# Side-chain swaps in a minibinder against a DUF559 protein

The surface this binder covers, on a DUF559 domain-containing protein from Hyphomicrobiales, is made of helical segments, neighboring strands and a connecting loop, with both nonpolar and charged side chains. The 94-residue minibinder lays its second helix across it. All structures and binding outcomes described here are computed, not measured.

Target sequence: MRGPKPKTTARARSLRQSDNDAEDRLWNELRDRRLNGNKFVRQLPIGPYFADFACRELRLVIEIDGSQHAESRRDGIRDVFMTGDGWSVVRFWNVDVLTALPSVLDTILAICDGRLVERVEVADLRFFPAARD

Starting binder: MSNDERIEKLIERSLDLIDDYFAGKITLGLFYVRVLIALHKAEDEMKGVVTEELKEFREFLKELKKNPEKADELIDEFDEKMEKKLEEYRKRKQ

Folding the sequences together gives this model.
């Protein structure tokens, strides 16, 4: 049985995002095959771009968006290139990495296991499966 | 495992995610994708069987995607609906 329902006003954007490096936080969880034995590398070259993190075996790119890098057009061009080159791309907002890391990791694991295969564009989260053919 | 048990687990997982959302532990985007993943697992395990509950989950996610500015209201209404359904499933087991 669930406990008392939390108040709806508890929702907040974390202010800690301004002081932390989300990329380093996520790398600490991905390095050395720490995430279910998957091998991730940082800054993998893919065409003219460098992926923040990538797993070659799964052809999965993980990108982290900073709040000061809200250039959605440039991100879209990058995403189209990578998916066209056979990579699936998941893009998290840096705040989500800093404040909800366990959920970020569970989402990455679901992608690794093939349990998320459809395009997602909701609020600050993007998942673009590799282009077919 | 029976399809009723699969639906019960889907509901239980979604209620946990709703608690996390209102507690501020996950944002709307993460909430959406985590519920979607749970739904896919149930659909795969049920091998294409369609139920009222699966349709309700799909409609909920569709509305949430379409109207993110109403997210708290939509999630609160879904929470109440799923709590009632979970109680009904548990009573059937008694």
């Amino acid at each position: 049985m669930r406990g008392p329902k939390p108040k709806t006003t508890a929702r907040a954007r974390s202010l800690r995002q301004s002081d932390n490096d989300a990329e380093d936080r996520l790398w600490n969880e991905l390095r050395d095959r720490r995430l279910n034995g998957n091998k991730f590398v940082r800054q993998l070259p893919i065409g003219p771009y460098f992926a923040d993190f990538a797993c070659r075996e799964l052809r999965l790119v993980i990108e982290i968006d900073g709040s000061q890098h809200a250039e959605s057009r440039r991100d879209g061009i990058r995403d189209v290139f990578m998916t066209g080159d056979g990579w699936s791309v998941v893009r998290f907002w840096n705040v989500d990495v800093l404040t909800a890391l366990p959920s970020v990791l569970d989402t990455i694991l679901a992608i690794c296991d093939g349990r998320l295969v459809e395009r997602v564009e909701v609020a600050d989260l993007r998942f673009f499966p590799a282009a077919r053919d | 495992m029976s399809n009723d048990e699969r639906i019960e687990k889907l509901i239980e997982r979604s209620l946990d995610l709703i608690d996390d959302y209102f507690a501020g532990k996950i944002t709307l985007g993460l909430f959406y994708v985590r519920v979607l993943i749970a739904l896919h697992k149930a659909e795969d395990e049920m091998k294409g069987v369609v139920t009222e509950e699966l349709k309700e989950f799909r409609e909920f996610l569709k509305e949430l995607k379409k109207n993110p500015e109403k997210a708290d209201e939509l999630i609160d209404e879904f929470d109440e609906k799923m709590e009632k359904k979970l109680e009904e499933y548990r009573k059937r087991k008694q």

Each candidate is made by swapping residues in the incumbent, the best binder so far.

## Y32R

Q: What happens when Y32R puts arginine into the binder's second helix?

A: Computed binding goes down sharply, and the starting design remains the incumbent. Binder Y32 rests against target V120 and V122, whereas the candidate cannot be placed reliably on the target. A charged side chain probably suits these nonpolar valines poorly.

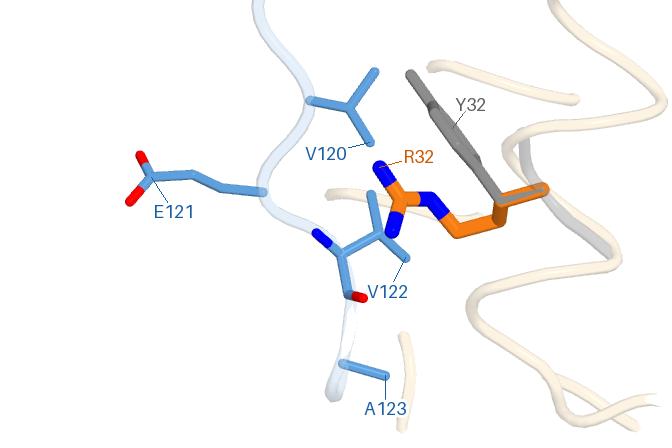
Y32R overlaid on the earlier pose, with the old side chain gray, the new one orange and target V120, E121, V122 and A123 blue. These views use one predicted model apiece and draw its polar contacts as dashes; the text counts only contacts that most of the models share.

## A23I and G29W

Q: How does the binder fare with A23I in its first helix and G29W in its second?

A: It ranks far lower, with no dependable binding pose. Binder A23 has no lasting target contact, while G29 just grazes target V122, A123 and L125. Tryptophan may not fit where glycine sits so close, though neither swap is tested alone.

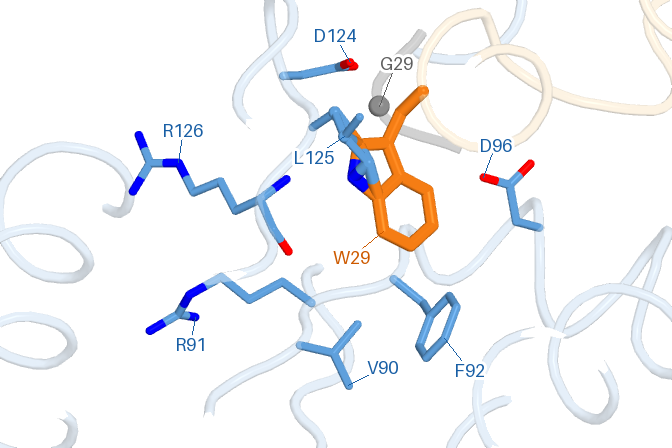
G29W amid target residues including F92, D96 and L125.

## Y32H

Q: Does histidine at binder position 32, Y32H, change the ranking?

A: Hardly at all, so the incumbent stays. Histidine keeps the contact with target V122 and gives up V120. Set beside the arginine result, this suggests that a largely uncharged ring against V122 is enough here.

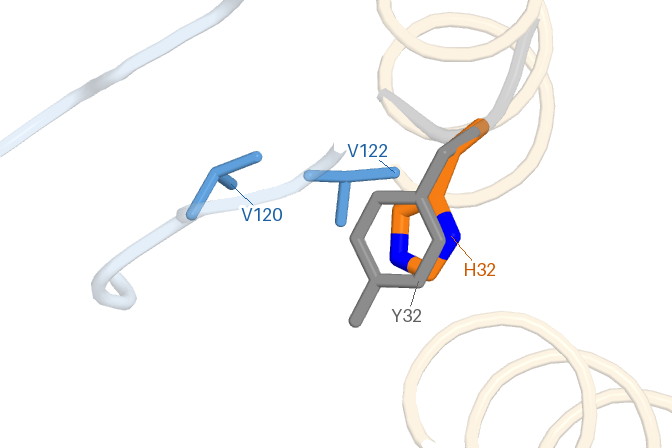
Y32H beside target V120 and V122.

## K25I and L36K

Q: What follows from K25I in a binder loop together with L36K in the second helix?

A: The pair is computed to be highly unfavorable, and the candidate's placement becomes uncertain. Binder K25 only brushes target T99 and A100, but L36 lies against target L116 and E118. Putting a charge beside L116 is the likelier cause, although the two effects cannot be separated.

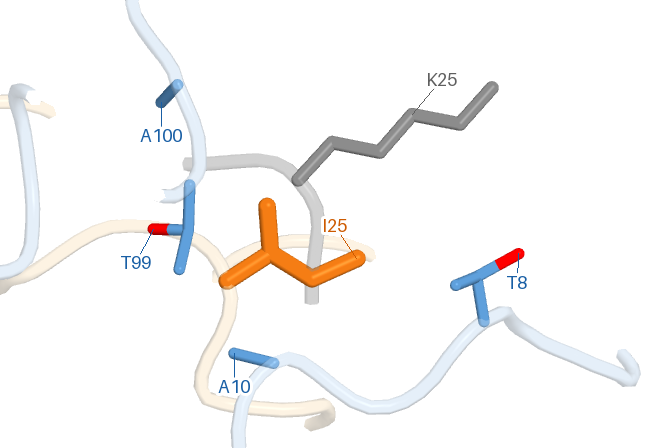
K25I near target T8, A10, T99 and A100.

## I37N

Q: Where does I37N, in the second helix, rank?

A: Far below the incumbent. Binder I37 nestles against target A110 and L116, and with asparagine no trustworthy complex emerges. The two side chains are similar in size, so the likely trouble is a polar amide shedding water to face a nonpolar patch.

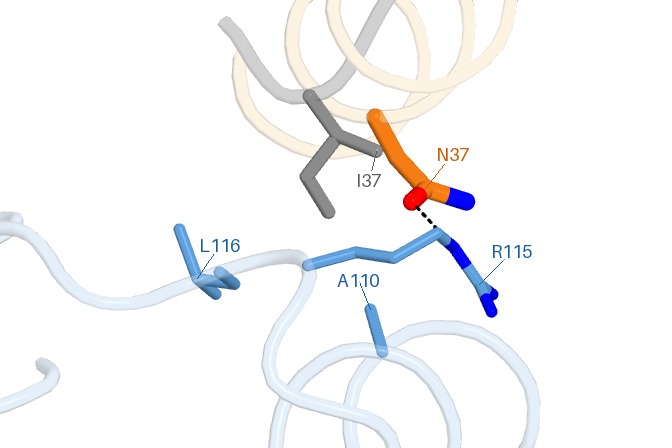
I37N with target A110, R115 and L116.

## H40K

Q: What does H40K, further along that helix, do to computed binding?

A: It leaves it about level and is not kept. Binder H40 leans on target E118 and hydrogen-bonds to it. Lysine forms a salt bridge there instead, while binder T27 picks up target W93. One polar interaction seems to substitute for another.

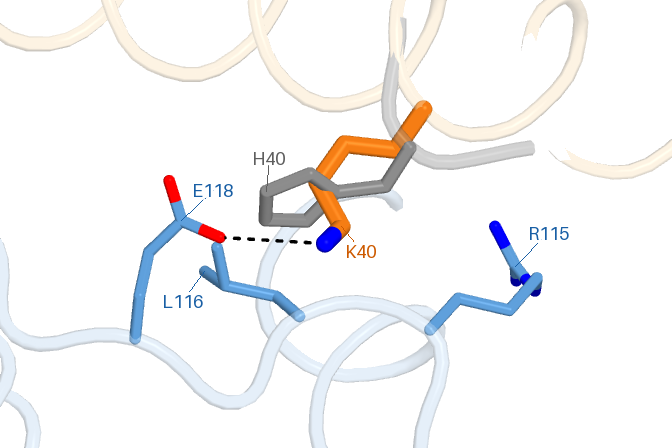
H40K next to target R115, L116 and E118.

## D19H

Q: How does D19H, which removes a negative charge from the first helix, compare with the incumbent?

A: The two rank about equally, and the incumbent stands. Neither aspartate nor histidine holds a steady contact with the target, which fits the lack of effect.

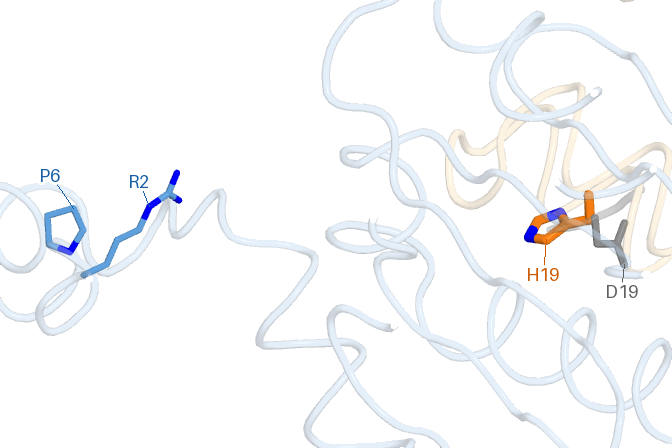
D19H with target R2 and P6.

## F22W

Q: What comes of enlarging a ring in the first helix with F22W?

A: Computed binding is essentially unchanged, so the swap is set aside. Binder F22 has no consistent target partner, whereas tryptophan reaches target P6. Binder T27 also gains target W93, but binder H40 stops leaning on target E118. These small changes may offset one another.

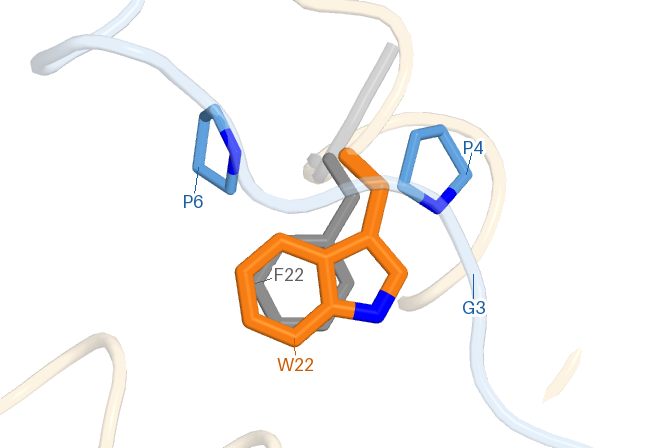
F22W near target G3, P4 and P6, with the old binder overlaid on the new pose.

## D44R and P68E

Q: What is the effect of D44R in the second helix combined with P68E in the loop after the third?

A: Computed binding goes up greatly, and this candidate becomes the incumbent. Neither original residue engages the target steadily. Binder E68 now lies against target V122 and hydrogen-bonds to the backbone of A123, while binder R44 only skims target R115. A carboxylate is a good partner for a backbone NH and may anchor the loop, but the gain belongs to the pair, since neither swap is isolated.

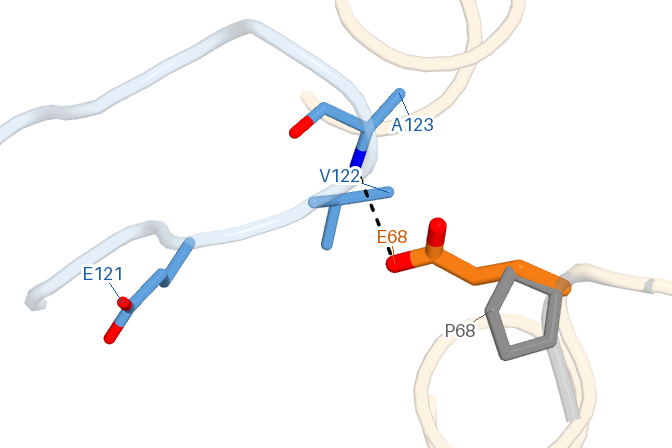
P68E beside target E121, V122 and A123.

## D19Y

Q: With R44 and E68 carried forward, how does D19Y rank?

A: About level with the incumbent, which stays. In that design, binder D19 forms a salt bridge with target K5. Tyrosine exchanges it for contact with target P6, and binder I37 loses touch with target L116. The ring contact appears to make up for the losses and no more.

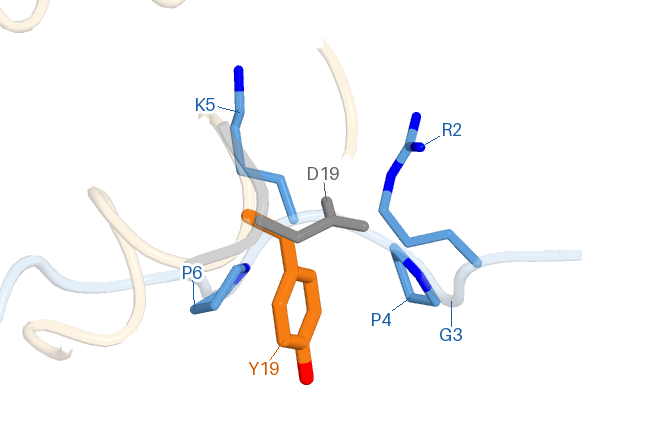
D19Y along the target stretch from R2 to P6.

## V33F

Q: What results from V33F, in the middle of the second helix?

A: The candidate ranks lower. Binder V33 fits against target T107, L116 and L125. Phenylalanine keeps these and adds I111, V120 and F127, and nearby binder residues gain contacts too. However, binder L28 loses target A123, L30 loses target V104, and R34 loses a hydrogen bond to target S103. The bulky ring may lever that end of the helix out of place.

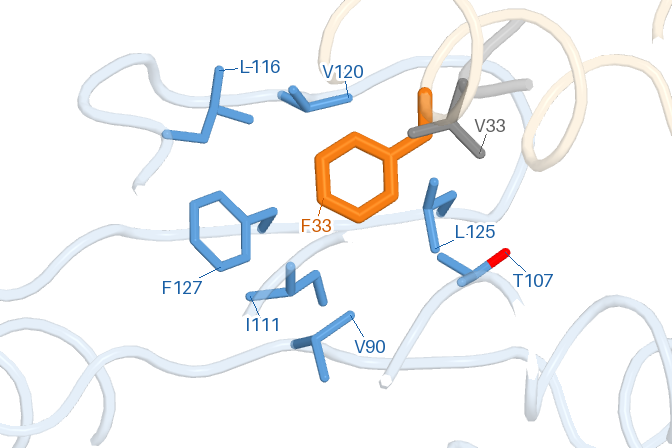
V33F among target T107, I111, L116, V120, L125 and F127.

## K65F

Q: How does computed binding respond to K65F in the third helix?

A: It goes down steeply. Binder K65 lies against target V122, and phenylalanine touches both V122 and E121. Elsewhere, binder L30 gains target L125, and binder D76 pairs with target K5. These contacts do not explain the drop.

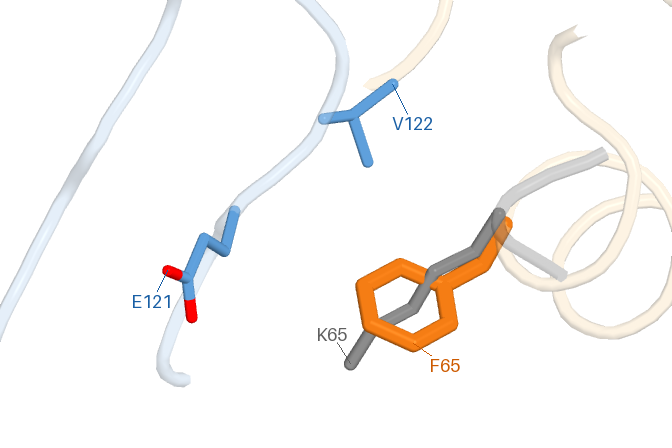
K65F beside target E121 and V122.

## D19W

Q: Does tryptophan at binder position 19, D19W, make a difference?

A: The ranking barely moves, and aspartate stays. The salt bridge to target K5 gives way to contact with target P6, which binder F22 now touches as well. As with tyrosine, a ring on proline seems worth about as much as the charge pair.

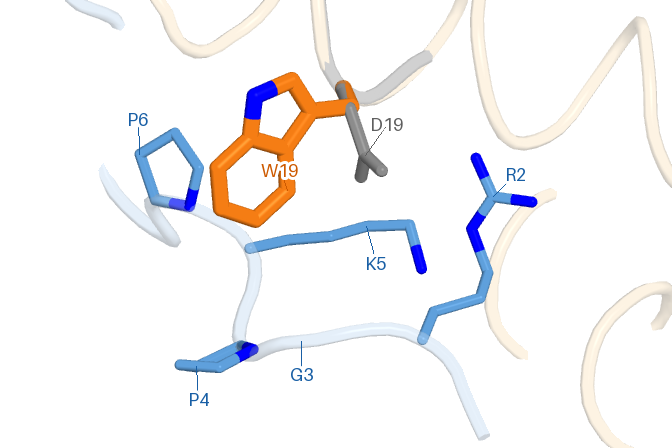
D19W with target residues including R2, K5 and P6.

## G24R

Q: What happens when G24R adds a long side chain to the loop after the first helix?

A: The swap is computed to be neutral and is not adopted. Glycine has no stable target contact, while arginine reaches target T9. Such a peripheral touch by a flexible side chain probably contributes little.

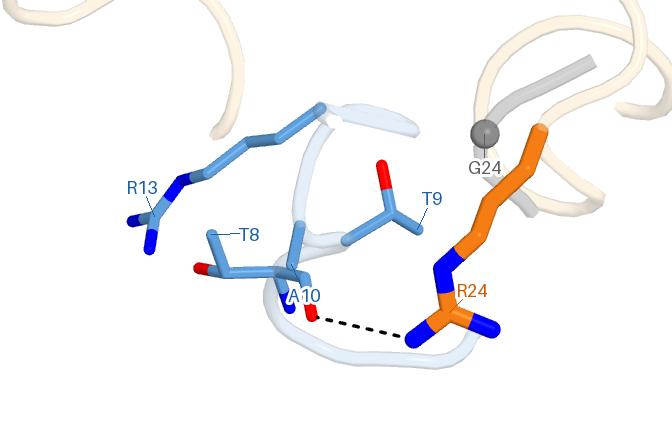
G24R near target T8, T9, A10 and R13.

## K41D

Q: How does the charge reversal K41D, in the second helix, fare?

A: It ranks higher and is carried forward. Binder K41 has no steady partner on the target, but aspartate forms a salt bridge with target R115. Binder I37 also gains target T107. The likely benefit is that a like charge near the arginine becomes an opposite one.

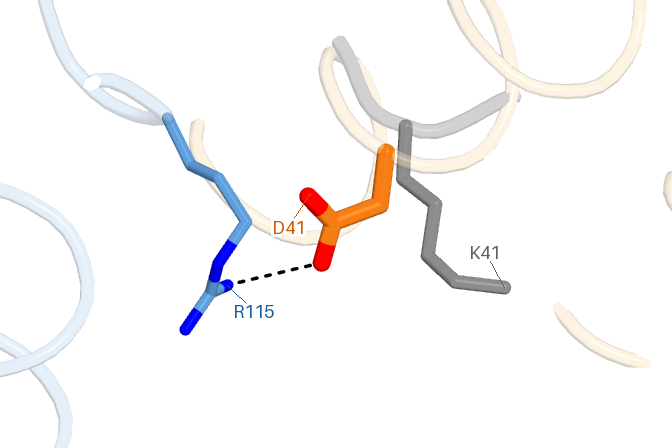
K41D facing target R115.

## H40L

Q: With D41 in place, what does the neighboring swap H40L do?

A: It is computed to be favorable, giving a new incumbent. Binder H40 hydrogen-bonds to target E118 and the backbone of R115. Leucine gives up both bonds but keeps touching E118 and adds target L116, while binder R44 takes up a bond to the R115 backbone. Extending the nonpolar cover over L116 plausibly outweighs the lost polar contacts.

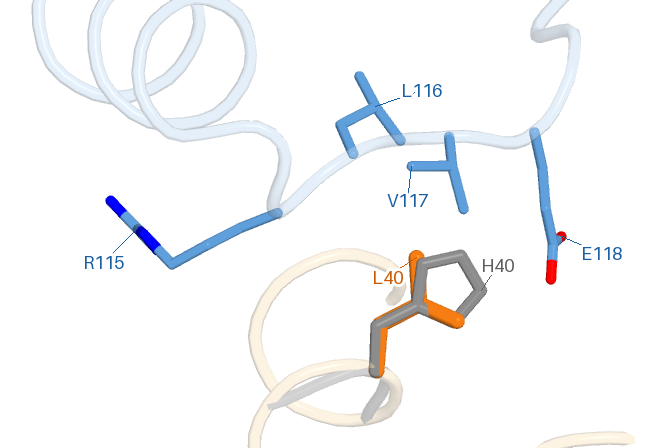
H40L by target R115, L116, V117 and E118, with the old binder overlaid on the new pose.

## F22Y and L40K

Q: Where does a candidate with F22Y in the first helix and L40K in the second rank?

A: Lower than the incumbent. Binder F22 now touches target K5 and P6, and tyrosine keeps only K5. Binder K40 forms a salt bridge with target E118 but leaves L116. Binder R44 loses its bond to the target R115 backbone, and binder R58 loses its salt bridge to E118. Lysine may be displacing an existing partner of that glutamate, though either swap could contribute.

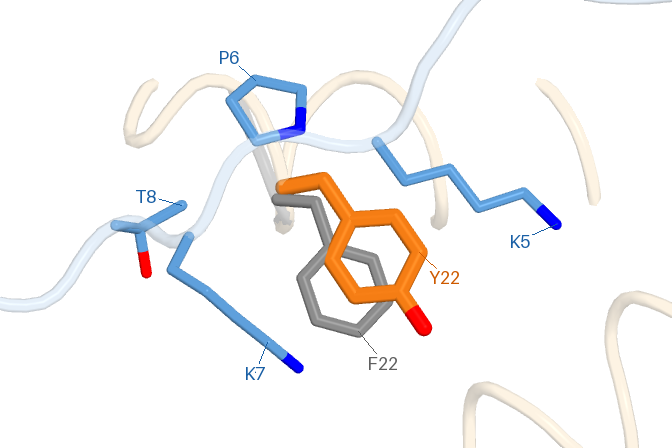
F22Y alongside target K5, P6, K7 and T8.

## L40R

Q: What does L40R do as a single swap?

A: Computed binding goes down, so leucine stays. Arginine forms a salt bridge with target E118 but lacks leucine's close fit against L116 and E118. Binder R44 again loses its bond to the target R115 backbone. Across the variants at position 40, nonpolar contact appears to count for more than a polar link to E118.

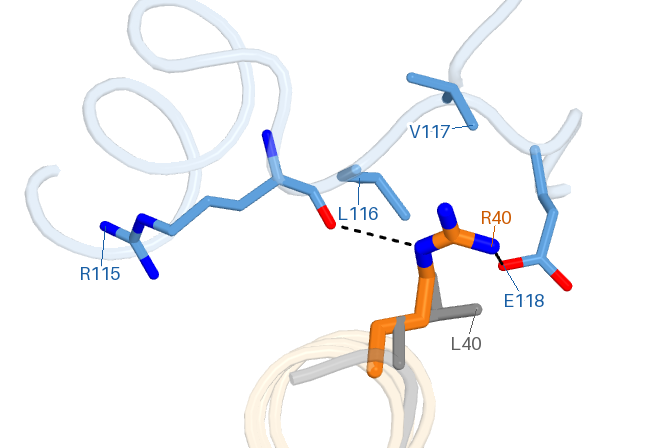
L40R with target R115, L116, V117 and E118.

## L30Y and E83K

Q: What is the outcome of L30Y in the second helix plus E83K in the fourth?

A: Together they are computed to be unfavorable. Tyrosine keeps leucine's contacts with target F92, D96, S103 and V104, adding L125 and a hydrogen bond to D96. Meanwhile, binder T27 loses its hold on D96, and binder V33 loses target T107. E83K removes a salt bridge to target R2. Crowding by tyrosine, the charge reversal or both could be responsible.

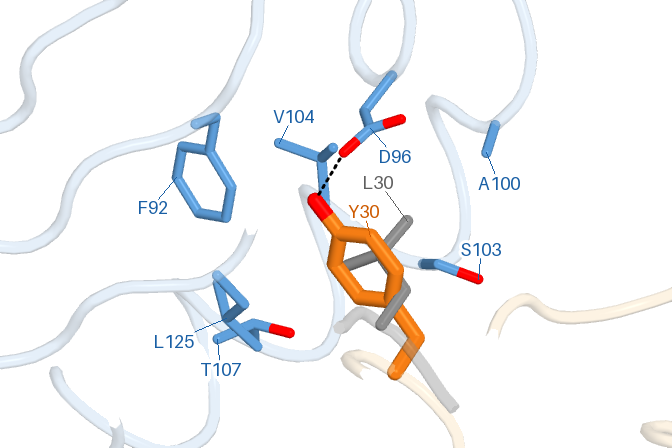
L30Y among target residues including F92, D96, S103, V104 and L125.

## The resulting design

The best design overall carries H40L, K41D, D44R and P68E. It ranks far higher than the start, and its interface is predicted with confidence.

Final binder: MSNDERIEKLIERSLDLIDDYFAGKITLGLFYVRVLIALLDAEREMKGVVTEELKEFREFLKELKKNEEKADELIDEFDEKMEKKLEEYRKRKQ

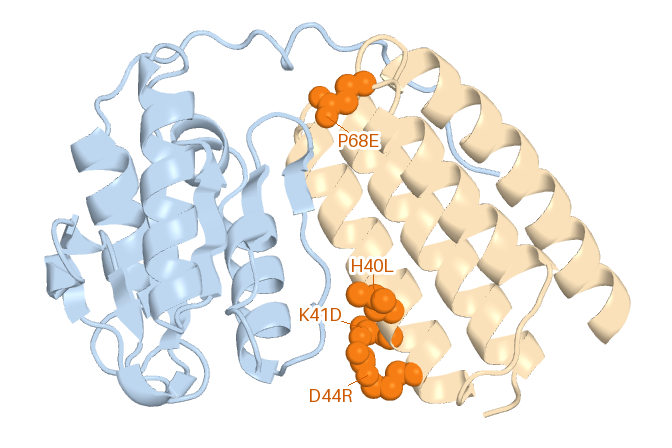
The whole final complex, with the target pale blue, the binder pale orange and side chains that differ from the start as orange spheres.

## What this target wants from a binder

The predictions favor a second helix with a face of moderately sized nonpolar side chains. Binder L30, V33, L36, I37 and L40 cover target F92, V104, T107, A110, L116 and L125. Binder position 32 suits a tyrosine or histidine ring against target V122.

Around that core, the favored design matches polar partners: binder T27 with target D96, R34 with target D106, and D41 with target R115. Binder R44 and E68, favorable as a pair, bond to the target backbone at R115 and A123. Acidic residues in the binder's fourth helix meet target R2, K5 and R11, though their individual worth is untested. Single swaps at binder positions 19, 22 and 24 make little difference.

The predictions argue against arginine at binder position 32, asparagine at 37, a positive charge in place of L40, and phenylalanine at 33 or 65, even though it touches more of the target. Lysine at 36 or 83 and large rings at 29 or 30 are also suspect, although that evidence comes only from paired swaps.